Designing a minibinder against a DUF1871 family protein

The target is a DUF1871 family protein from Macrococcus, or possibly one domain of it.

Target sequence: MNADFNIELYKLLAGWNPMNFEDVTMGDQEIYDCMDIIHQKYDRDKTVKRIQQIYQFSFDQHLASADINRILNEVDHLNQQCML

Starting minibinder sequence: NNLPKRKVNPGAIPKMIAFKIELQERMKEILEEGIGSEKYKKDIRELLKKNEPSIKRLIKMVKEQAAQ

Folding the sequences together gives this model.
Amino acid sequence: MNADFNIELYKLLAGWNPMNFEDVTMGDQEIYDCMDIIHQKYDRDKTVKRIQQIYQFSFDQHLASADINRILNEVDHLNQQCML
Amino acid sequence: NNLPKRKVNPGAIPKMIAFKIELQERMKEILEEGIGSEKYKKDIRELLKKNEPSIKRLIKMVKEQAAQ
Repeated sequence: MNADFNIELYKLLAGWNPMNFEDVTMGDQEIYDCMDIIHQKYDRDKTVKRIQQIYQFSFDQHLASADINRILNEVDHLNQQCML
Repeated sequence: NNLPKRKVNPGAIPKMIAFKIELQERMKEILEEGIGSEKYKKDIRELLKKNEPSIKRLIKMVKEQAAQ
């Protein structure tokens, strides 16, 4: 909904780049799936699991929950800024 | 030719294209109206430069899937 927030969320997730693509846009499918999950406002544990499943499905890679939690903390900070 | 093993969720791609186009339209509006600092606009130009070919790739993928 908020296009300016979504620009910043995309920048955050593209900068995270957990698959280490040289062209970060090669991960865009997973980034937008992550954005959709984040917009659903599930509890943290469910959000972490759903993001983990996105990358497991696409690349057969298991991302550590700690790494996902770290990026979700950055998302929380971004949400706080946009609410003000 | 040699992306990592990647599985595609075909139901998600059209929605992702729509999101990317929506972001592109807002980013173009930001630049046309001169909104924000010079650093912010530089970041927006960098995003546009990367996202335009990404959108074209995704549209091509959808067209190829439909042709099968």

Nothing here is measured in an experiment; all structures and effects on binding are computational predictions.

Trial 1 puts phenylalanine in place of Met27, a residue in the binder's first helix that rests against the target's Ile7. The substitution is disfavored by the calculation, and the starting design remains the parent sequence, the one on which the next trial is built. The variant cannot be placed reliably on the target, so its contacts are unknown. A rigid ring may fit beside Ile7 less easily than a flexible methionine, but that is only a guess.

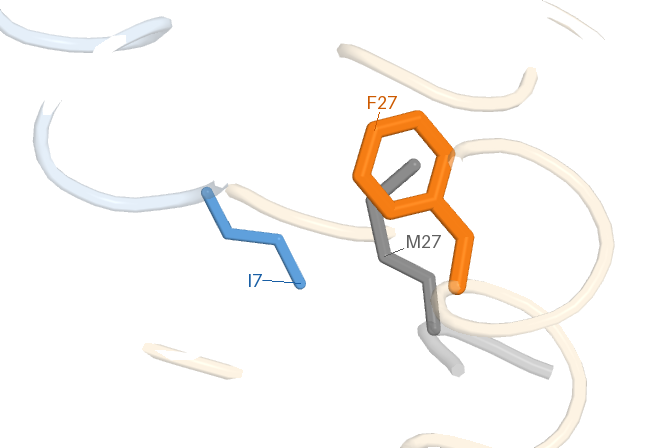
Phenylalanine in place of Met27 beside the target's Ile7, with the old side chain in gray, the new one in orange and the target residue in blue. The close-ups each come from a single predicted structure, whose polar contacts are dashed; some don't hold up in repeat predictions, and the text doesn't count them.

Trial 2 tests phenylalanine in place of Lys20, which reaches from the first helix to form a salt bridge with the target's Asp28. Computed binding goes up, and Phe20 enters the parent sequence. The ring lies against the target's Tyr10, Asp28 and Tyr32. Elsewhere in the binder, Asn51 gains packing against Tyr10 and Met16 loses its contact with Asp28. The likely lesson is that a site flanked by tyrosines gains more from an aromatic partner than from a charge pair.

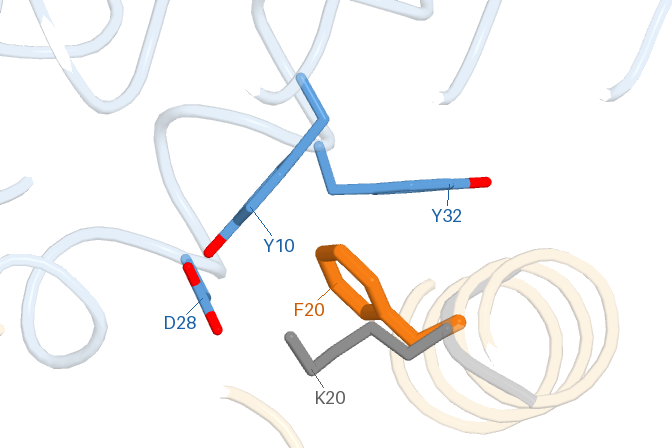
Phenylalanine in place of Lys20, with the target's Tyr10, Asp28 and Tyr32.

Trial 3 introduces glutamate in place of Lys56, a second-helix residue with no lasting contact with the target. Predicted binding is about the same, so Lys56 stays. The glutamate finds no partner either, which probably explains why even a reversal of charge matters so little.

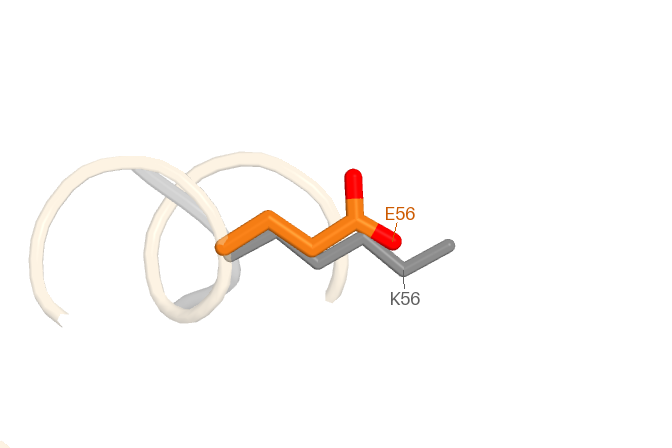
Glutamate in place of Lys56, with no target residue near enough to show.

Trial 4 puts serine in place of Leu3, which lies in the binder's N-terminal loop and has no regular partner on the target. The calculation shows no clear preference, and the parent sequence is kept. Ser3 also stays free of the target. The binder's Arg57 loses a hydrogen bond to the backbone of the target's Thr25, apparently at little cost.

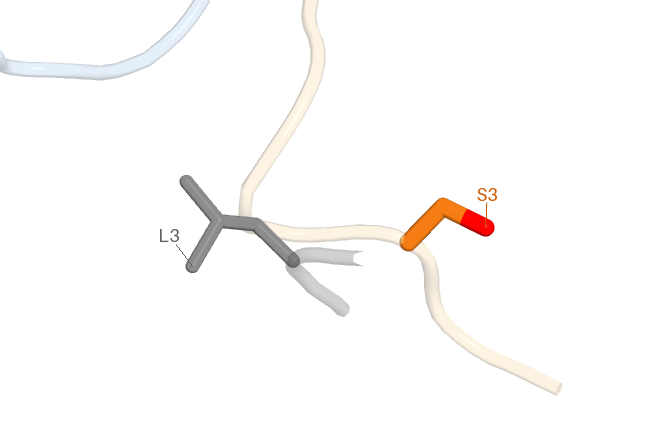
Serine in place of Leu3, with the old binder overlaid on the new pose and no target residue within drawing range.

Trial 5 has aspartate in place of Asn2, another loop residue that does not consistently touch the target. Computed binding holds level, and the substitution is not adopted. Asp2 forms no stable contact, so the added negative charge seems to have nothing to pair with.

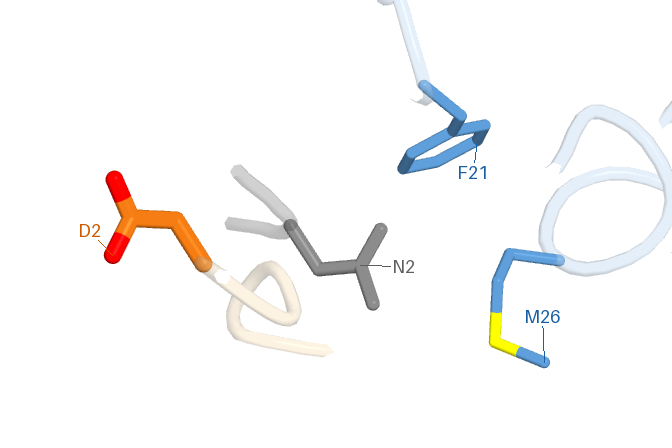
Aspartate in place of Asn2, with the target's Phe21 and Met26.

Trial 6 tests methionine in place of Val8, a loop residue that only grazes the target's Gln29 and Phe57. The variant is predicted to bind about as well as the parent sequence, which keeps its valine. The longer methionine does settle against Gln29. Perhaps contact with a polar side chain repays little more than the cost of holding a flexible residue still.

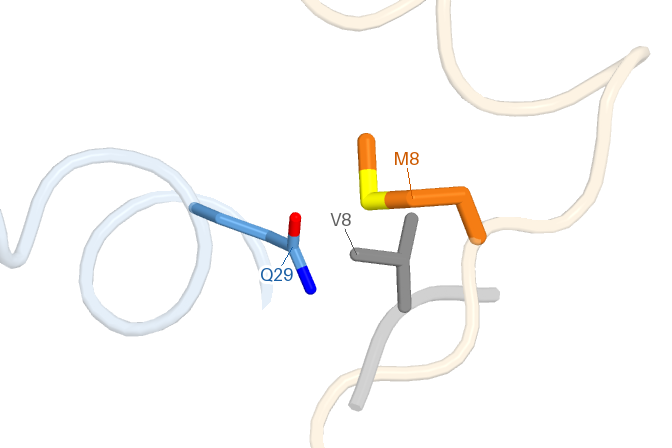
Methionine in place of Val8, next to the target's Gln29.

Trial 7 puts glutamine in place of Asp43, which sits in the second helix and forms a salt bridge with the target's Lys11. There is no appreciable change in computed binding, and Asp43 is retained. Gln43 makes a hydrogen bond to the same lysine. This suggests that the charge pair is dispensable, as salt bridges that compete with water often are.

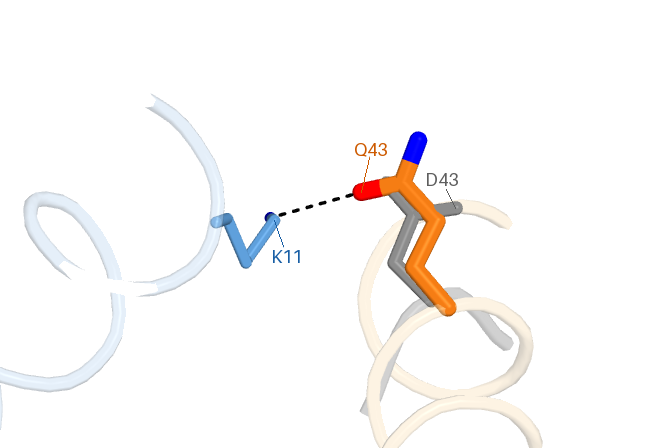
Glutamine in place of Asp43, with the target's Lys11.

Trial 8 returns to the loop with phenylalanine in place of Leu3, which has no persistent hold on the target. The substitution is neither favored nor disfavored by the calculation, and it is set aside. Phe3 nevertheless nestles against the target's Met19, Phe21 and Phe59, while the binder's Asn51 stops packing against the target's Tyr10. That loss, or the cost of ordering a loose chain end, may offset the new hydrophobic contacts. A larger modelled interface need not mean better predicted binding.

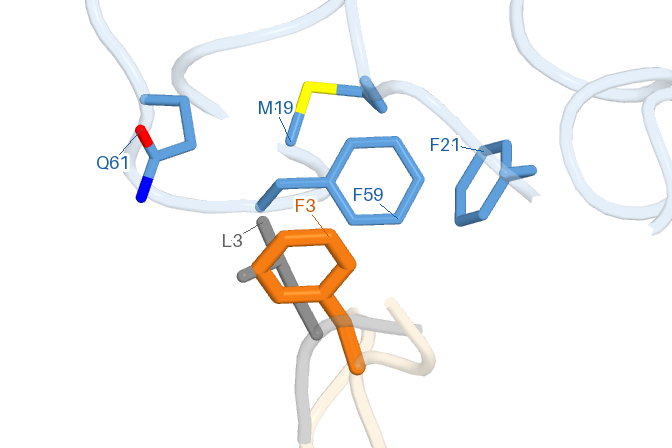
Phenylalanine in place of Leu3, with the target's Met19, Phe21, Phe59 and Gln61.

Trial 9 introduces phenylalanine in place of Ile44, a second-helix residue that just brushes the target's Ile7. Computed binding goes down sharply, and the parent sequence stands. Phe44 presses against Ile7, and contacts shift across the interface. The binder's Leu3 and Arg57 now touch the target's Phe21 and Met26, respectively, and its Tyr40 forms a hydrogen bond to the target's Glu8. Meanwhile, the binder's Asp43 loses its salt bridge to Lys11, and its Asn51 loses both packing and a hydrogen bond with Tyr10. Such scattered changes suggest that the bulky ring pushes the helix into a poorer position.

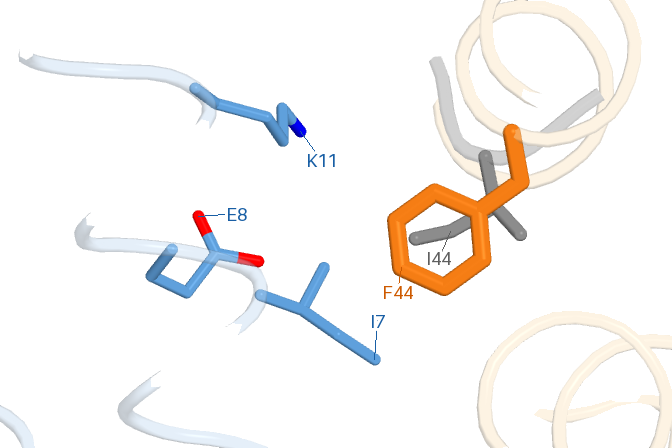
Phenylalanine in place of Ile44, with the target's Ile7, Glu8 and Lys11.

Trial 10 puts serine in place of Asn2, in the loop, where the asparagine has no settled partner. Predicted binding is essentially unchanged, so Asn2 remains. Serine does not engage the target either, and the hydrogen bond from the binder's Arg57 to the backbone of the target's Thr25 drops out. With both aspartate and serine tolerated, position 2 appears to contribute little.

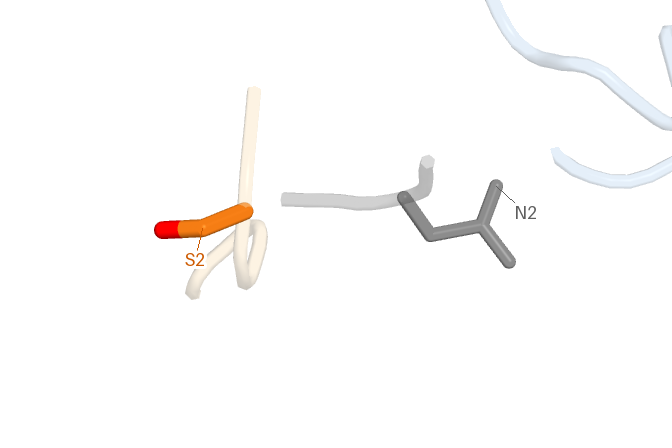
Serine in place of Asn2, with the old binder superimposed on the new pose and no target residue close enough to appear.

Trial 11 tests tyrosine in place of Leu47, which extends from the second helix to lie against the target's Tyr10 and Lys11. The variant is expected to be a weaker binder and is dropped. Tyr47 touches the same residues, but the binder's Arg6, out in the loop, loses its hydrogen bond to the backbone of the target's Met26, its salt bridge with Glu30 and its packing against Phe59. The local contacts do not explain the result. One possibility is that the larger side chain tilts the binder enough to loosen the loop.

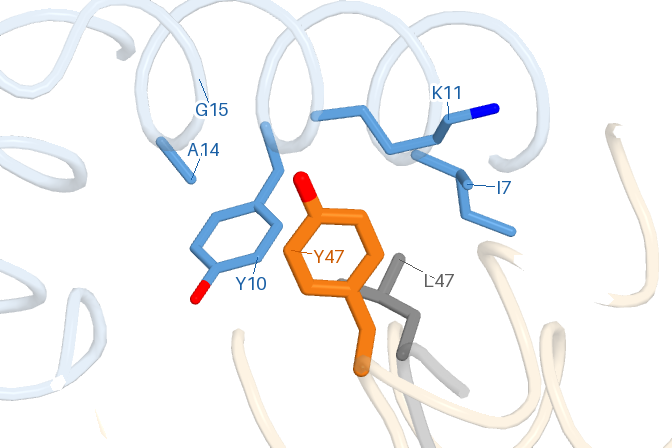
Tyrosine in place of Leu47, with the target's Ile7, Tyr10, Lys11, Ala14 and Gly15.

Trial 12 has tyrosine in place of Asn51, a second-helix residue that both touches the target's Tyr10 and forms a hydrogen bond with it. This design is predicted to bind worse, and Asn51 is kept. Tyr51 still leans on Tyr10 but lacks the hydrogen bond, and the binder's Arg57 loses its bond to the backbone of the target's Thr25. Since that second loss also occurs in trials with no change in computed binding, the likelier cause is the exchange of a compact, well-placed amide for a large ring.

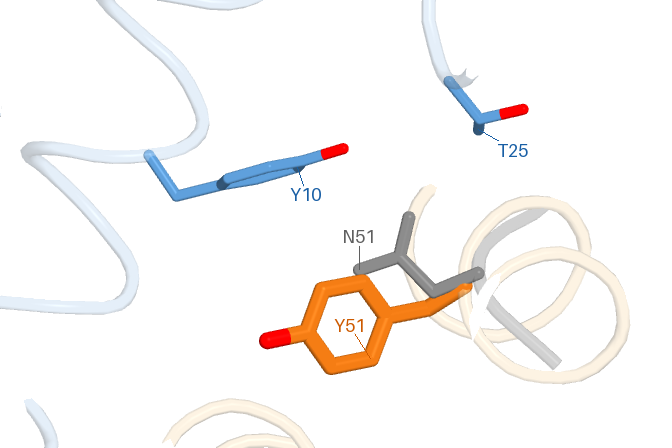
Tyrosine in place of Asn51, with the target's Tyr10 and Thr25.

Trial 13 puts tryptophan in place of Phe20, the first-helix residue that contacts the target's Tyr10, Asp28 and Tyr32. The calculation disfavors it, leaving phenylalanine in the parent sequence. Trp20 reaches Tyr10 and Asp28 but not Tyr32, and the binder's Leu23 comes away from Tyr10. Aromatic character alone is evidently not enough, and the larger indole probably fits this site less neatly than a phenyl ring.

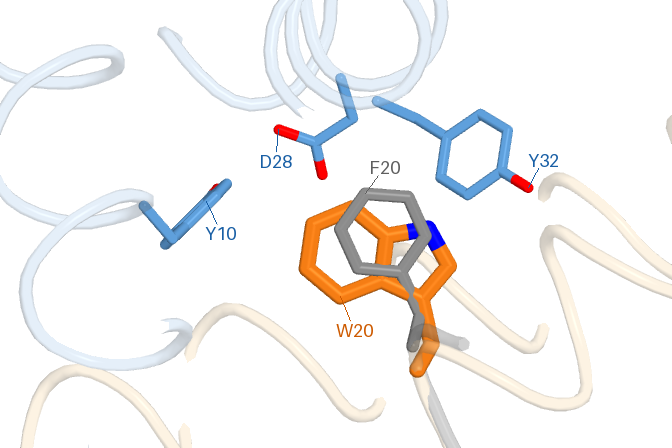
Tryptophan in place of Phe20, with the target's Tyr10, Asp28 and Tyr32.

Trial 14 introduces lysine in place of Pro53, which lies in the second helix and makes no sustained contact with the target. The substitution is favored by the calculation, so Lys53 joins Phe20 in the parent sequence. The lysine lies along the target's Asp23 and forms a salt bridge with it, and the binder's Arg57 regains the bridge to Asp23 seen in the starting design. Some packing is lost, as the binder's Phe20, Leu23 and Leu47 part from the target's Tyr32, Tyr10 and Lys11, respectively. A positive charge probably suits this acidic spot, and removing a proline may also steady the helix. This trial cannot separate the two effects.

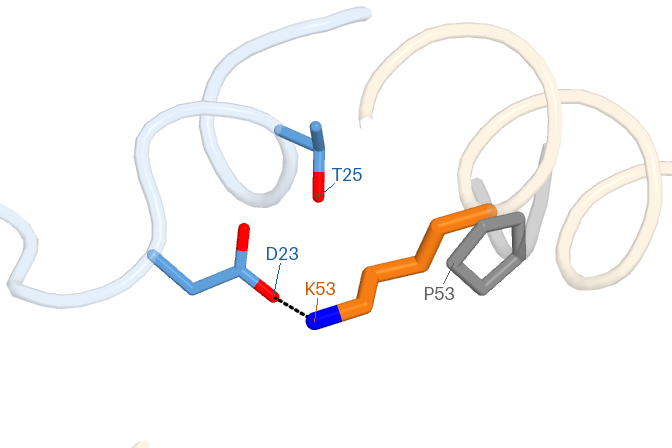
Lysine in place of Pro53, with the target's Asp23 and Thr25.

Trial 15 tests asparagine in place of Asp43, the second-helix residue that rests against the target's Lys11 and pairs with its charge. Computed binding stays about where it is, and the parent sequence is unchanged. Asn43 makes only glancing contact with the lysine. Together with the glutamine variant, this implies that the salt bridge adds little.

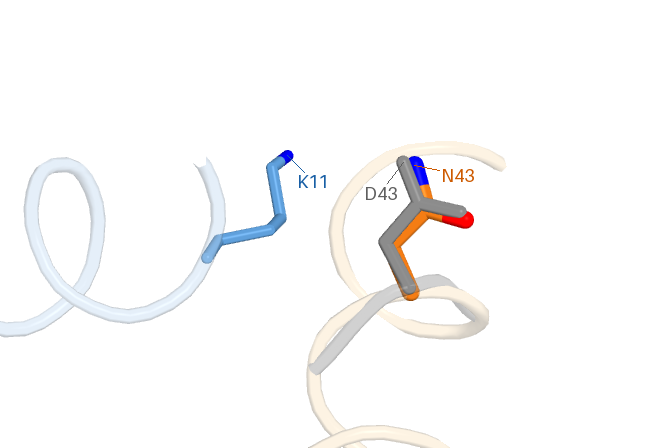
Asparagine in place of Asp43, with the target's Lys11.

Trial 16 puts lysine in place of Phe20, which now contacts the target's Tyr10 and Asp28, restoring the original first-helix residue in the presence of Lys53. The variant is predicted to bind far worse, so Phe20 stays. Lys20 recovers the salt bridge with Asp28 but does not cover Tyr10. In the binder's second helix, Ser54 gains contact with the target's Thr25, while Lys50 loses contact with the target's Val24. As in trial 2, the ring's packing appears to be worth more than the charge pair, here even without a contact to Tyr32.

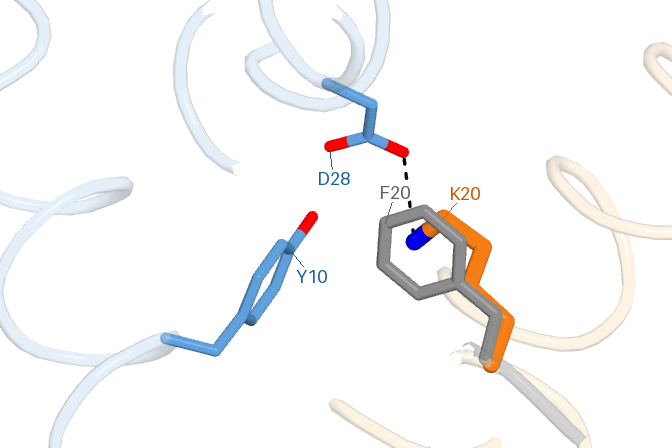
Lysine in place of Phe20, with the target's Tyr10 and Asp28.

Trial 17 has leucine in place of Lys50, a second-helix residue that lies across the target's Val24 and Thr25. The variant is expected to be a stronger binder, and Leu50 is carried forward. Leucine covers the same target residues. In addition, the binder's Lys7 gains a backbone hydrogen bond to the target's Gln29, and its Leu47 again meets the target's Lys11. The lysine seems to serve mainly as a hydrocarbon surface, which leucine can supply without bringing a charge next to Val24.

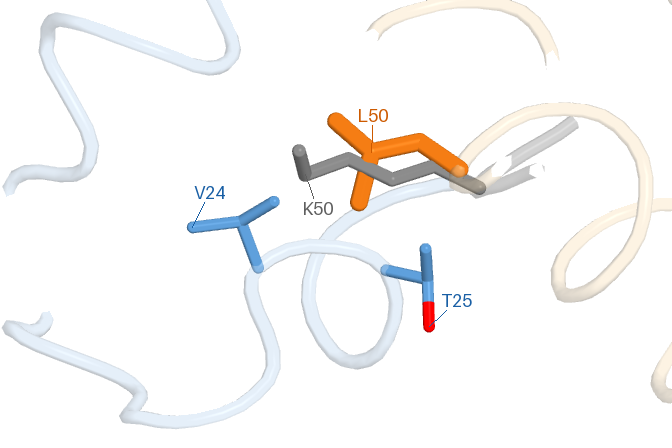
Leucine in place of Lys50, with the target's Val24 and Thr25.

The best design overall has phenylalanine in place of Lys20, leucine in place of Lys50 and lysine in place of Pro53. It is predicted to bind far better than the starting design, and its interface is modelled with confidence.

Final sequence: NNLPKRKVNPGAIPKMIAFFIELQERMKEILEEGIGSEKYKKDIRELLKLNEKSIKRLIKMVKEQAAQ

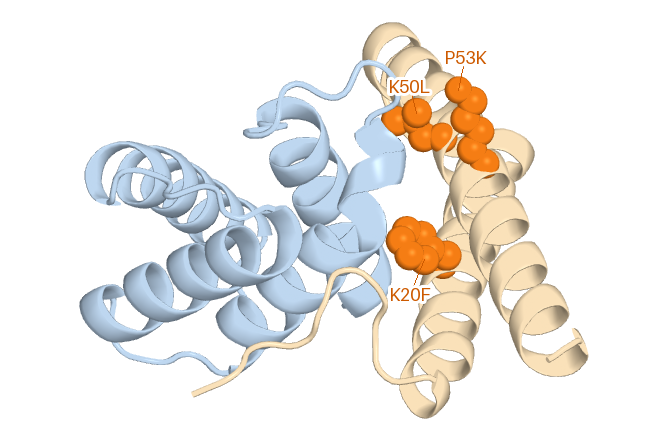
The whole final complex, with the target in pale blue, the binder in pale orange and the side chains that differ from the start as orange spheres.

Against this target, the predictions favor a binder with a closely fitted hydrophobic face. In the first helix, the clearest preference is for phenylalanine at position 20, against the target's Tyr10 and Asp28, over either lysine or tryptophan. Around it, the binder's Met16, Phe19, Leu23 and Met27 cover the target's Asn6, Ile7, Gln29, Tyr32 and Met35, and its Arg26 pairs with the target's Asp4. Of these surrounding positions only 27 is tested, so the importance of the others is inferred from the model.

In the binder's second helix, the predictions favor leucine at 47 against the target's Tyr10 and Lys11, leucine at 50 against Val24 and Thr25, and a small polar asparagine over tyrosine at 51. They also favor lysine over proline at 53, near the target's Asp23. In the final model that lysine rests on Thr25, while the binder's Arg57 holds the salt bridge to Asp23 and its Ser54 forms a hydrogen bond to Asp28.

Binder residues 6 to 8 add loop contacts with the target's Phe59 and Gln29, but the substitutions tried at positions 2, 3, 8, 43 and 56 leave computed binding about the same. What the predictions argue against is giving up Phe20 or adding aromatic bulk at binder positions 27, 47, 51 and especially 44.